The target is the FeS assembly SUF system protein from Ignavibacteriota, or possibly one domain of it.

Target sequence: MRINYKQQQLIDDLFDHIKKKYPEIILKNLDVSPDDPEHIWINVIADMDEDKEIEMMEYSAELEADLLLDYGYRISIMPENPNAVYC

Starting antibody Fv, numbered sequentially along each chain: VH: QVQLQESGPGLVKPSETLSLTCTVSGGSSKYYQDSWIRQPPGKGLEWIGYIRSSGRTNYNPSLKSRVTISVDTAKNQFSLNLNSVTAADTAVYYCARRFNDQDSDGYHNQAKAVWGQGTPVTVSS VL: DIVMTQSPLSLPVTPGEPASMSCRSSQSLLGRFFSDKLDWYLQKPGQSPQLLIYLASNRASGVSDRFSGSGSGTNFTLKISRVEAEDVGVYYCMQRPDGPATFGPGTKVDIK

This is the structural model for those sequences.
């Protein structure tokens, strides 16, 4: 995985913005999207309810769009809920 | 190259809806932000709002109650509807696309903006 | 709610010489990614605006390196290192933070 200095700065800044508003997230690791080698994933552990996770993802989506339009880098927050419950 | 062209009526009656369409040709960007901007006669530029490729919209608060921006992806068009117009809405209306050209010749990751020619709209009885 | 001002409002220039103009905002334009959300546009006579500078200091694609932007926070400058006749027009700064964008009133650049 190749990440230049500017990408790393933007990755750190994006995570910090989300962490400031949602302090319960924990950085897990960085990955590359299997569908796009230039799309970086910031995998986070997000122990929060579904409504809060949706709110966080909407907030993050706008920040991610700013990065793409201004800098041309595709970087996404990818939440994992360790306590997810479904049918 | 990306080109934008505004179309719509040049004359609209007071209290009616101004409807404009911007047709986008060329280019292949997946990610972009499409805006409407206007310029009243002899005055500066006023931002109306945008729609992003995601569908997210953002509008000028002074116009928000009257403005809708929408997209027709099949026709490669985006549109402005401005309701309940008055003489104060007389202006040249521009459409514009902001994007980042990741396929350019060694100029990757530079922001670009392309504007239409502008279309004059008069609100008059 | 951000008020943008520009000075001078009229800037007579001589071809071959440098030129400079400024833009001020009522609030800091420092954005979420530590870049000032301030762009510069040029509208030549009879034409649509064109983007020159984004995020205070980055030249847009295809823009001559004679143009440079600088400044931070509330105070920004656009410089032309060597003025050419095609540089005539109105230069607008625009703020675009998380909310509505606002243009400044413009600096009209004309040949002396």
């Amino acid at each position: 995985m190749r990440i230049n200095y500017k990408q790393q700065q933007l990755i750190d800044d994006l995570f910090d913005h989300i962490k400031k508003k949602y302090p319960e997230i924990i950085l897990k690791n960085l990955d590359v999207s299997p569908d796009d080698p230039e799309h970086i994933w910031i995998n986070v552990i997000a122990d929060m309810d579904e409504d809060k996770e949706i709110e966080m993802m909407e907030y993050s989506a706008e920040l991610e769009a700013d990065l793409l339009l201004d800098y041309g880098y595709r970087i996404s927050i990818m939440p994992e809920n360790p306590n997810a419950v479904y049918c | 190259q990306v080109q934008l062209q505004e179309s719509g009526p040049g004359l609209v009656k007071p209290s009616e809806t101004l409807s404009l369409t911007c047709t986008v040709s060329g280019g292949s960007s997946k990610y972009y932000q499409d805006s409407w901007i206007r310029q009243p006669p002899g005055k500066g530029l006023e931002w109306i709002g945008y729609i992003r490729s995601s569908g997210r919209t953002n509008y000028n608060p002074s116009l928000k109650s009257r403005v809708t921006i929408s997209v027709d992806t099949a026709k490669n068009q985006f549109s402005l509807n401005l309701n309940s117009v008055t003489a104060a809405d007389t202006a040249v209306y521009y459409c514009a696309r902001r994007f980042n050209d990741q396929d350019s010749d060694g100029y990757h990751n530079q922001a670009k903006a392309v504007w239409g020619q502008g279309t004059p709209v008069t609100v008059s009885s | 709610d951000i008020v943008m001002t520009q000075s001078p409002l009229s800037l007579p220039v001589t071809p071959g010489e440098p030129a400079s103009m400024s833009c001020r905002s009522s609030q800091s334009l420092l954005g979420r990614f530590f870049s000032d959300k301030l762009d510069w546009y040029l509208q030549k006579p009879g034409q649509s605006p064109q983007l020159l500078i984004y995020l205070a200091s980055n030249r847009a694609s295809g823009v001559s390196d004679r143009f440079s932007g600088s400044g931070s926070g509330t105070n920004f400058t656009l410089k032309i290192s060597r003025v050419e006749a095609e540089d005539v027009g109105v230069y607008y700064c625009m703020q675009r933070p998380d909310g509505p964008a606002t243009f400044g009133p413009g600096t009209k650049v004309d040949i002396k």

All structures and binding effects here are model predictions, and experiments might show something different.

## Round 1: VH 52 and 56, VL 37

The starting design served as the template for VH R52->N, VH R56->Y and VL K37->R. All three original residues formed salt bridges with an acidic target helix: VH R52 with E62 and D66, VH R56 with E62, and VL K37 with D66 and D70.

Predicted binding was far weaker, and the changes were dropped. The model could not place the antibody reliably, leaving no contacts to interpret. Removing two positive charges opposite an acidic surface is a plausible cause.

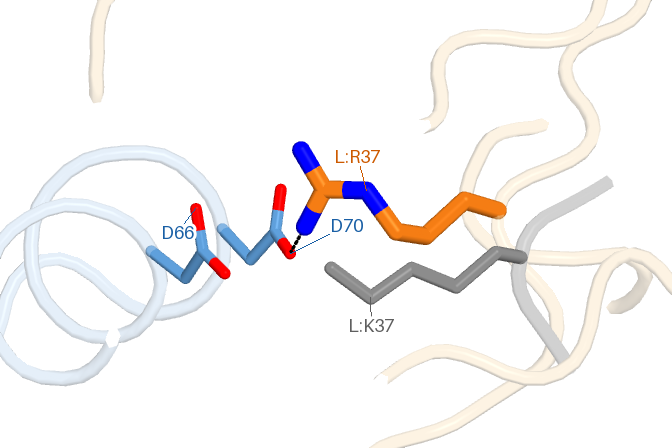
VL K37->R beside target D66 and D70, with the old side chain gray, the new one orange and target residues blue. Here and below, any dashes link polar atoms that lie close in one sampled model; only those that persist from model to model count as bonds in the text.

## Round 2: VL 32

VL R32->K altered a CDR-L1 arginine that lay against target H17 and L63 and paired with D66.

The modelled interface improved, and this became the template. The lysine kept the packing and gave up the salt bridge, while a backbone hydrogen bond formed with H17. Next door, VL F33 reached target Y71. A slimmer side chain may have let the loop settle more closely.

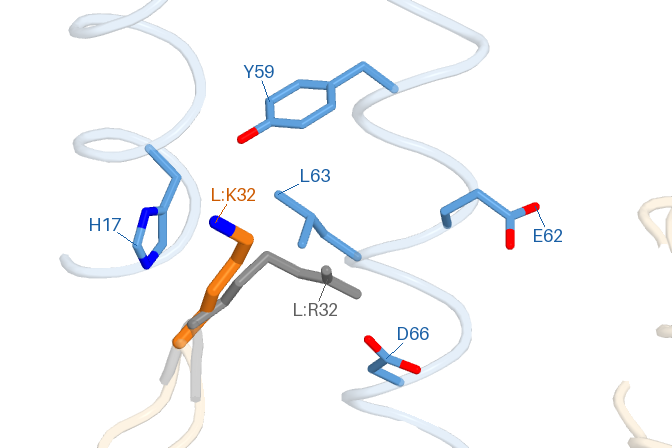
VL R32->K with target H17, Y59, E62, L63 and D66.

## Round 3: VH 52 and 98

VH R52->K was combined with VH R98->F. The first arginine held target E62 and D66, and the second, in CDR-H3, formed a salt bridge with D70.

This variant came out far behind in the prediction. VH K52 retained only D66, VH F98 rested on target L69 instead of pairing with D70, and VL K37 lost D66. Lysine lacks arginine's broad hydrogen-bonding head and phenylalanine has no polar group, so either could have loosened the charged network.

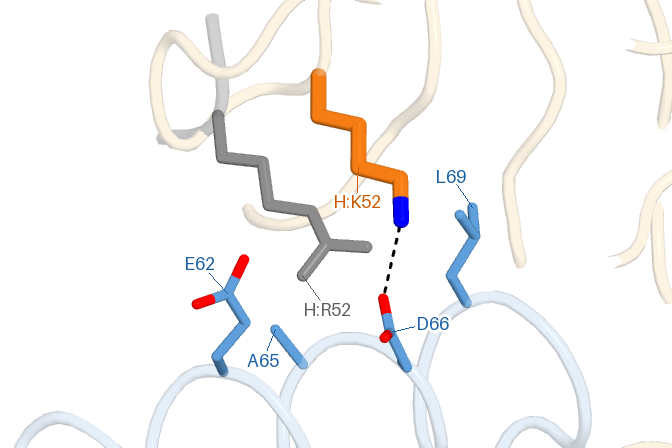
VH R52->K with target E62, A65, D66 and L69.

## Round 4: VH 52 and 106, VL 33

Next came VH R52->T, VH G106->V and VL F33->E. VH R52 bridged target E62 and D66, while VH G106 only grazed E38. VL F33 nestled among target L10, D13, L14, H17, L63, L67 and Y71.

The predicted effect was strongly negative. Neither new VH residue made a lasting contact, VL E33 just brushed H17, and VH R56 lost E62. VL F34 moved onto target L63 and L67. A carboxylate is a poor match for a leucine-rich pocket, though losing the arginine probably hurt too.

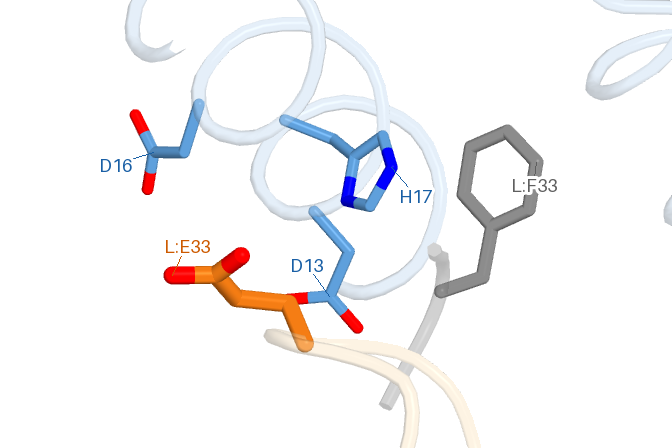
VL F33->E near target D13, D16 and H17, with the old binder overlaid on the new pose.

## Round 5: VH 109

VH N109->W enlarged a CDR-H3 residue that sat against G72 in a target loop.

The result was a poorer predicted binder, so the template stayed. The tryptophan hydrogen-bonded to target E38 in place of packing on G72, and VH R56 lost its salt bridge with E62. In this setting, the bulky ring may have shifted the antibody's fit.

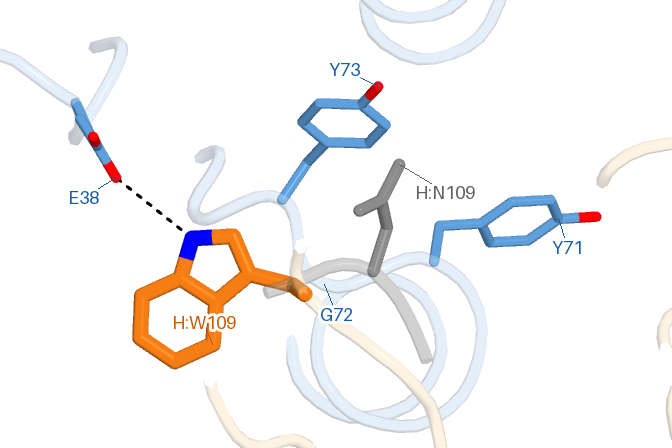
VH N109->W with target E38, Y71, G72 and Y73.

## Round 6: VH 102, VL 35

This round paired VH Q102->K with VL S35->D. The glutamine had no persistent target contact in the template, and the serine hydrogen-bonded to target Y71.

Predicted binding was stronger, and both changes were carried forward. VL D35 kept the hydrogen bond and also packed against Y71, as did VH N109, although VL F33 let go of that tyrosine. The aspartate sat close to the like-charged target D70, VL K37 lost D66, and VH K102 found no stable partner. New packing around Y71 may have outweighed the costs, but the two changes cannot be separated here.

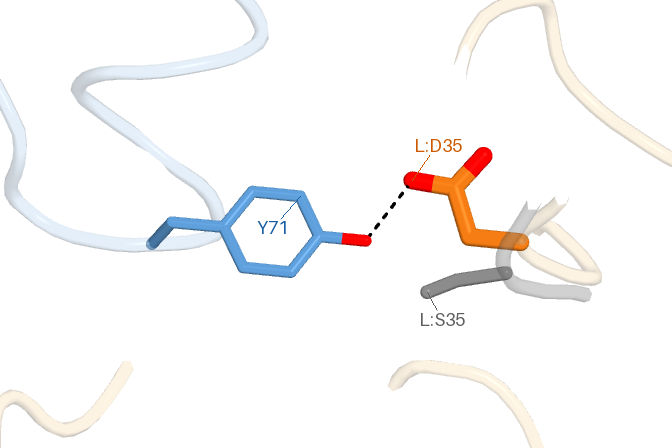
VL S35->D beside target Y71.

## Round 7: VH 30 and 109

VH K30->R was tried with VH N109->W. The lysine had no regular contact with the target, whereas the asparagine now packed against target Y71 and G72 and hydrogen-bonded to their backbone.

The pair came out level with the template in the prediction and was not kept. VH W109 spread over Y71, G72 and Y73 without those hydrogen bonds, while VH R30 remained unengaged. VH Y31 traded target R74 for A65 and L69. Gains and losses seemingly balanced.

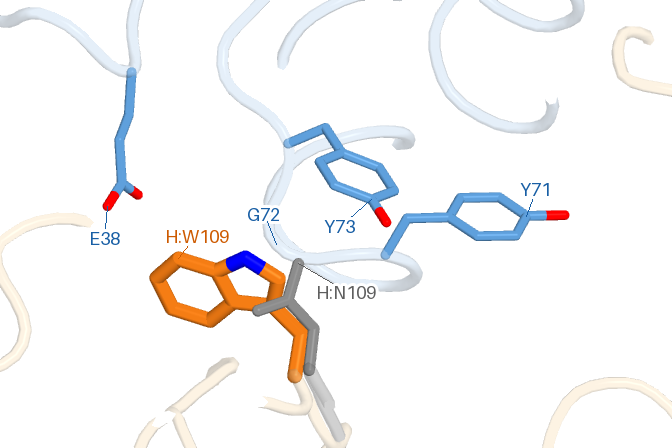
VH N109->W with target E38, Y71, G72 and Y73.

## Round 8: VH 30

VH K30->R was then made alone, at a CDR-H1 position that had no firm hold on the target.

Predicted binding was essentially unchanged, and the lysine stayed. Arginine found no partner either, as might be expected of a swap that preserves charge at the edge of an interface.

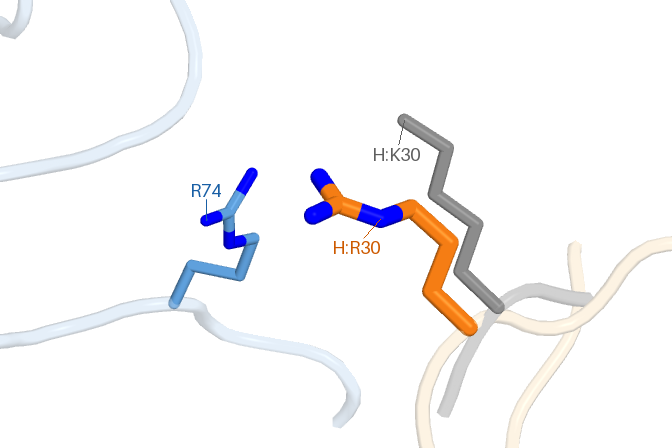
VH K30->R near target R74.

## Round 9: VH 31 and 52

VH Y31->D and VH R52->D introduced two acids. The tyrosine had packed against target L68 and R74 and hydrogen-bonded to R74. The arginine had touched target A65 and paired with E62 and D66.

The modelled interface deteriorated. VH D31 kept L68 and made a salt bridge with R74, but VH D52 disengaged, and the bridges from VH R56 to E62 and VH R98 to D70 disappeared. Repulsion between VH D52 and the acidic helix is the likelier explanation.

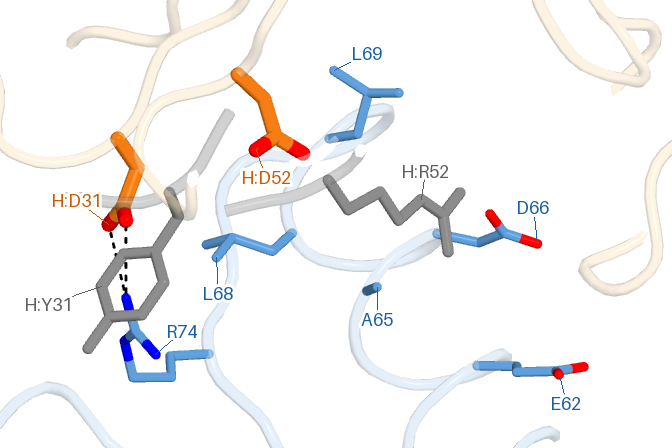
VH Y31->D and VH R52->D with target E62, A65, D66, L68, L69 and R74.

## Round 10: VH 100 and 109

VH N100->M and VH N109->W replaced two CDR-H3 asparagines. VH N100 hydrogen-bonded to the backbone of target L69 and D70, VH N109 did so with Y71 and G72, and both touched G72.

The predicted effect was neutral, so the template stood. Methionine lay along L69 through G72, while tryptophan covered Y71 through Y73 and bonded to the G72 backbone. VL D35 gained a salt bridge with target K6, but VH R52 lost its bridge with E62. Broader packing apparently just offset the polar contacts surrendered.

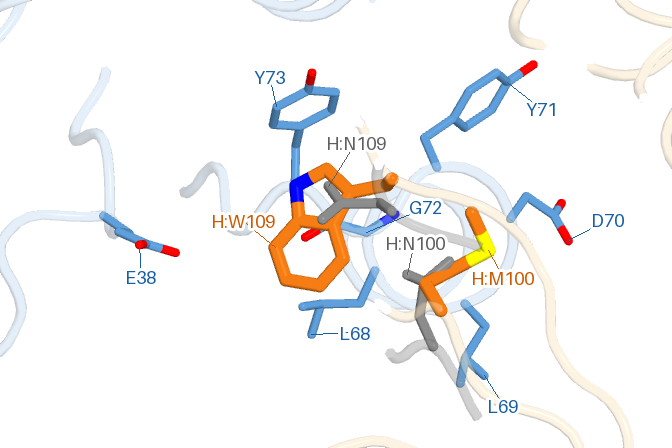
VH N100->M and VH N109->W with target E38 and L68 through Y73.

## Round 11: VH 30, 100 and 109

VH K30->R joined VH N100->M and VH N109->W. In the template, the lysine was unpaired and the asparagines gripped the target backbone from L69 to G72.

This was neither a better nor a poorer predicted binder, and it was set aside. Methionine and tryptophan covered the same stretch as before, though without the hydrogen bond to G72. VH R30 again stayed free, consistent with its lack of effect alone.

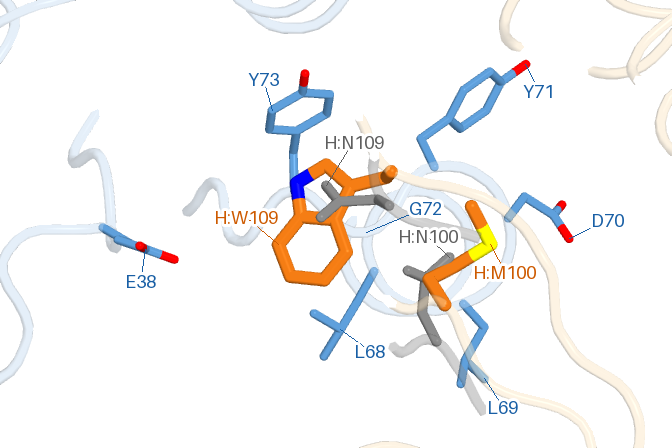
VH N100->M and VH N109->W beside target E38 and L68 through Y73.

## Round 12: VH 98, VL 32

The changes were VH R98->Y and VL K32->T. The arginine touched target L69 and paired with D70. The lysine packed against target H17 and L63, with a backbone hydrogen bond to H17.

The modelled interface held steady, and neither change was adopted. VH Y98 kept L69 and hydrogen-bonded to D70, which round 3's phenylalanine could not do. VL T32 preserved the packing, and VL K37 regained D66. A polar partner for D70 may suffice at VH 98, and VL 32 seemed not to need a charge.

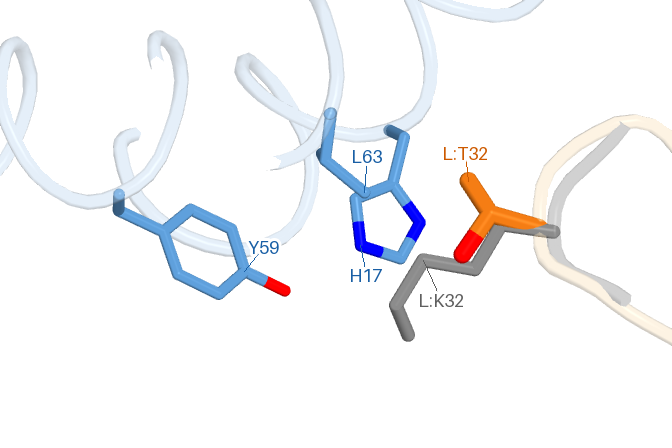
VL K32->T with target H17, Y59 and L63.

## Round 13: VH 100 and 109, VL 100

VL P100->T accompanied VH N100->M and VH N109->W. The CDR-L3 proline made no sustained target contact, while the asparagines bonded to the target backbone from L69 to G72.

The combination came out ahead in the prediction and became the template. Methionine and tryptophan blanketed L69 through Y73, VL F33 returned to Y71, and VL D35 paired with target K6. VH R52 gave up its E62 salt bridge and reached L69.

Only the threonine distinguished this variant from round 10, so it apparently tipped the balance. It stayed clear of the target, and the contacts do not explain the gain.

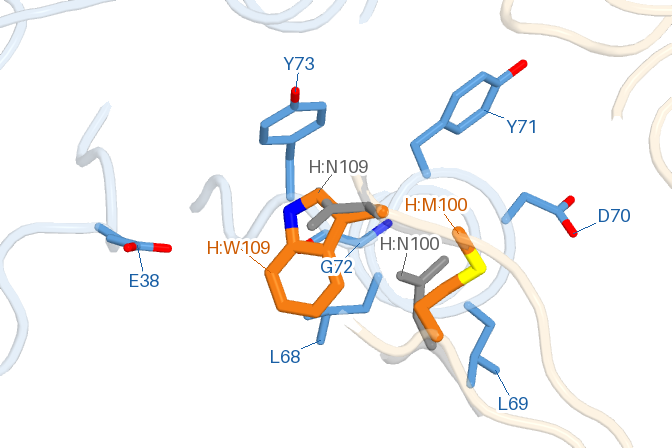
VH N100->M and VH N109->W alongside target E38 and L68 through Y73.

## Round 14: VH 31

VH Y31->N shrank the residue that rested on target L68 and R74 and hydrogen-bonded to R74.

Predicted binding stayed about the same, and the tyrosine was retained. Asparagine kept L68 but lost R74, suggesting that the contact with this target strand contributed little.

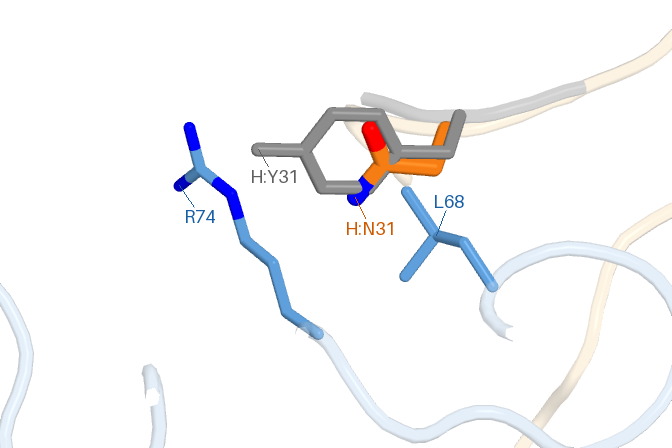
VH Y31->N with target L68 and R74.

## Round 15: VL 35

VL D35->N removed a charge while keeping nearly the same shape. The aspartate formed a salt bridge with target K6, and both packed against and hydrogen-bonded to Y71.

The predicted effect was negative, so aspartate stayed. Only the hydrogen bond survived. Nearby, VL F33 lost Y71 and VL K37 lost D66. The carboxylate probably helped position CDR-L1, partly through K6.

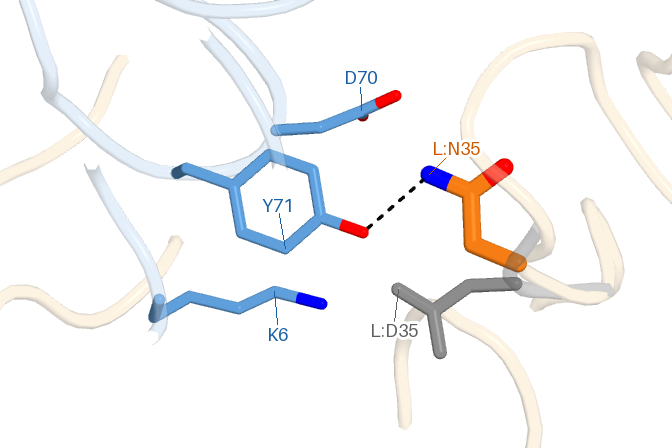
VL D35->N with target K6, D70 and Y71.

## Round 16: VL 34, 35 and 54

VL F34->W, VL D35->K and VL Y54->F were made together. VL F34 lay against target D13, VL D35 engaged K6 and Y71, and the framework residue VL Y54 only skimmed D70.

The variant was a much poorer predicted binder. VL W34 lost contact, VL K35 merely grazed Y71, and VL F54 behaved like the tyrosine. VL F33 also slipped from target L10 and Y71. A positive charge facing K6 would fit round 15's lesson, though the larger ring may also have disturbed the loop.

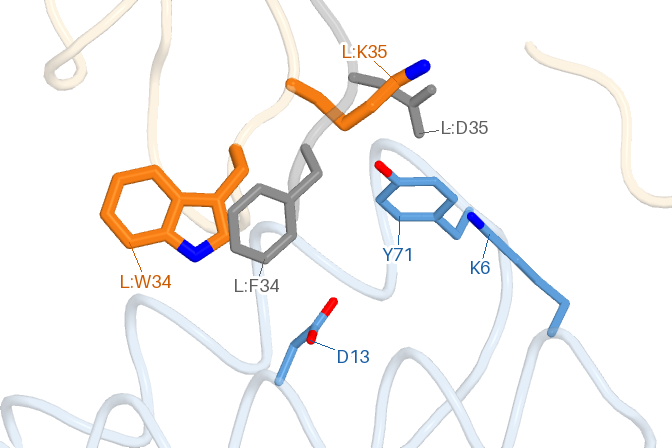
VL D35->K and VL F34->W with target K6, D13 and Y71.

## Round 17: VH 100 and 102

VH M100->N and VH K102->Q restored two starting residues. The methionine stretched along target L69 through G72, and the lysine by now had a salt bridge with target E38.

Predicted binding was weaker, and the template was kept. VH N100 bonded to the L69 backbone but packed only against G72, and VH Q102 had no lasting contact. VH R52 recovered its E62 bridge, which evidently did not compensate. The lost packing, the lost charge pair or both could be responsible.

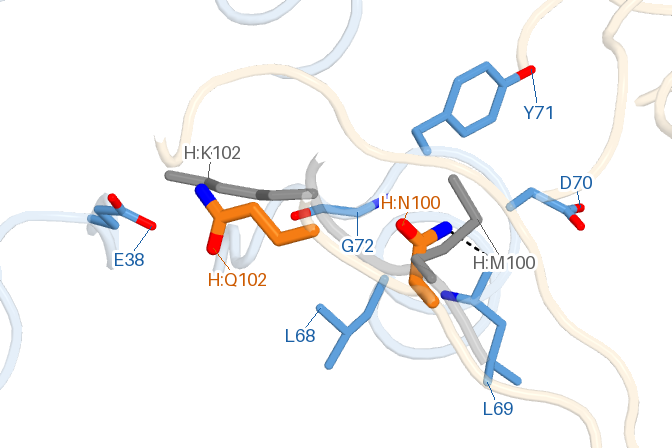
VH M100->N and VH K102->Q with target E38 and L68 through G72.

## What the target wants

The best design came from round 13 and carried VH N100->M, Q102->K and N109->W with VL R32->K, S35->D and P100->T. Its predicted binding was far stronger than the starting design's, and its interface was modelled with confidence.

Final sequence: VH: QVQLQESGPGLVKPSETLSLTCTVSGGSSKYYQDSWIRQPPGKGLEWIGYIRSSGRTNYNPSLKSRVTISVDTAKNQFSLNLNSVTAADTAVYYCARRFMDKDSDGYHWQAKAVWGQGTPVTVSS VL: DIVMTQSPLSLPVTPGEPASMSCRSSQSLLGKFFDDKLDWYLQKPGQSPQLLIYLASNRASGVSDRFSGSGSGTNFTLKISRVEAEDVGVYYCMQRPDGTATFGPGTKVDIK

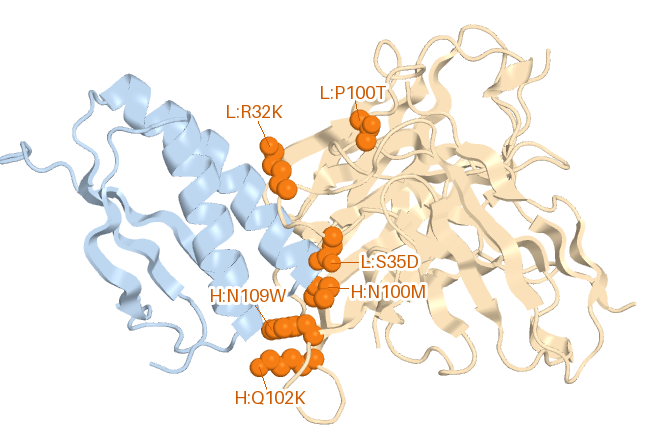
The final complex, with the target pale blue, the binder pale orange and side chains that differ from the start as orange spheres.

The predictions favor positive charges along the target's acidic helix: VH R56 at E62, VH R52 at D66, VL K37 at D66 and D70, and VH R98 and VL R96 at D70. Every variant that replaced VH R52 fared worse, though always with other changes alongside. Tyrosine appeared acceptable at VH 98.

They also favor a hydrophobic ring at VL 33 in the leucine-rich pocket, lysine over arginine at VL 32, and aspartate at VL 35 facing target K6 and Y71. Large, mostly nonpolar side chains at VH 100 and 109 suited target L69 through Y73, but came out ahead only together with VL T100. Lysine at VH 102 offered a partner for target E38, while VH 30 and 31 tolerated some variation.

The models argue against stripping positive charge from opposite the acidic helix, placing acids at VH 52 or VL 33, and neutralizing or reversing the charge at VL 35.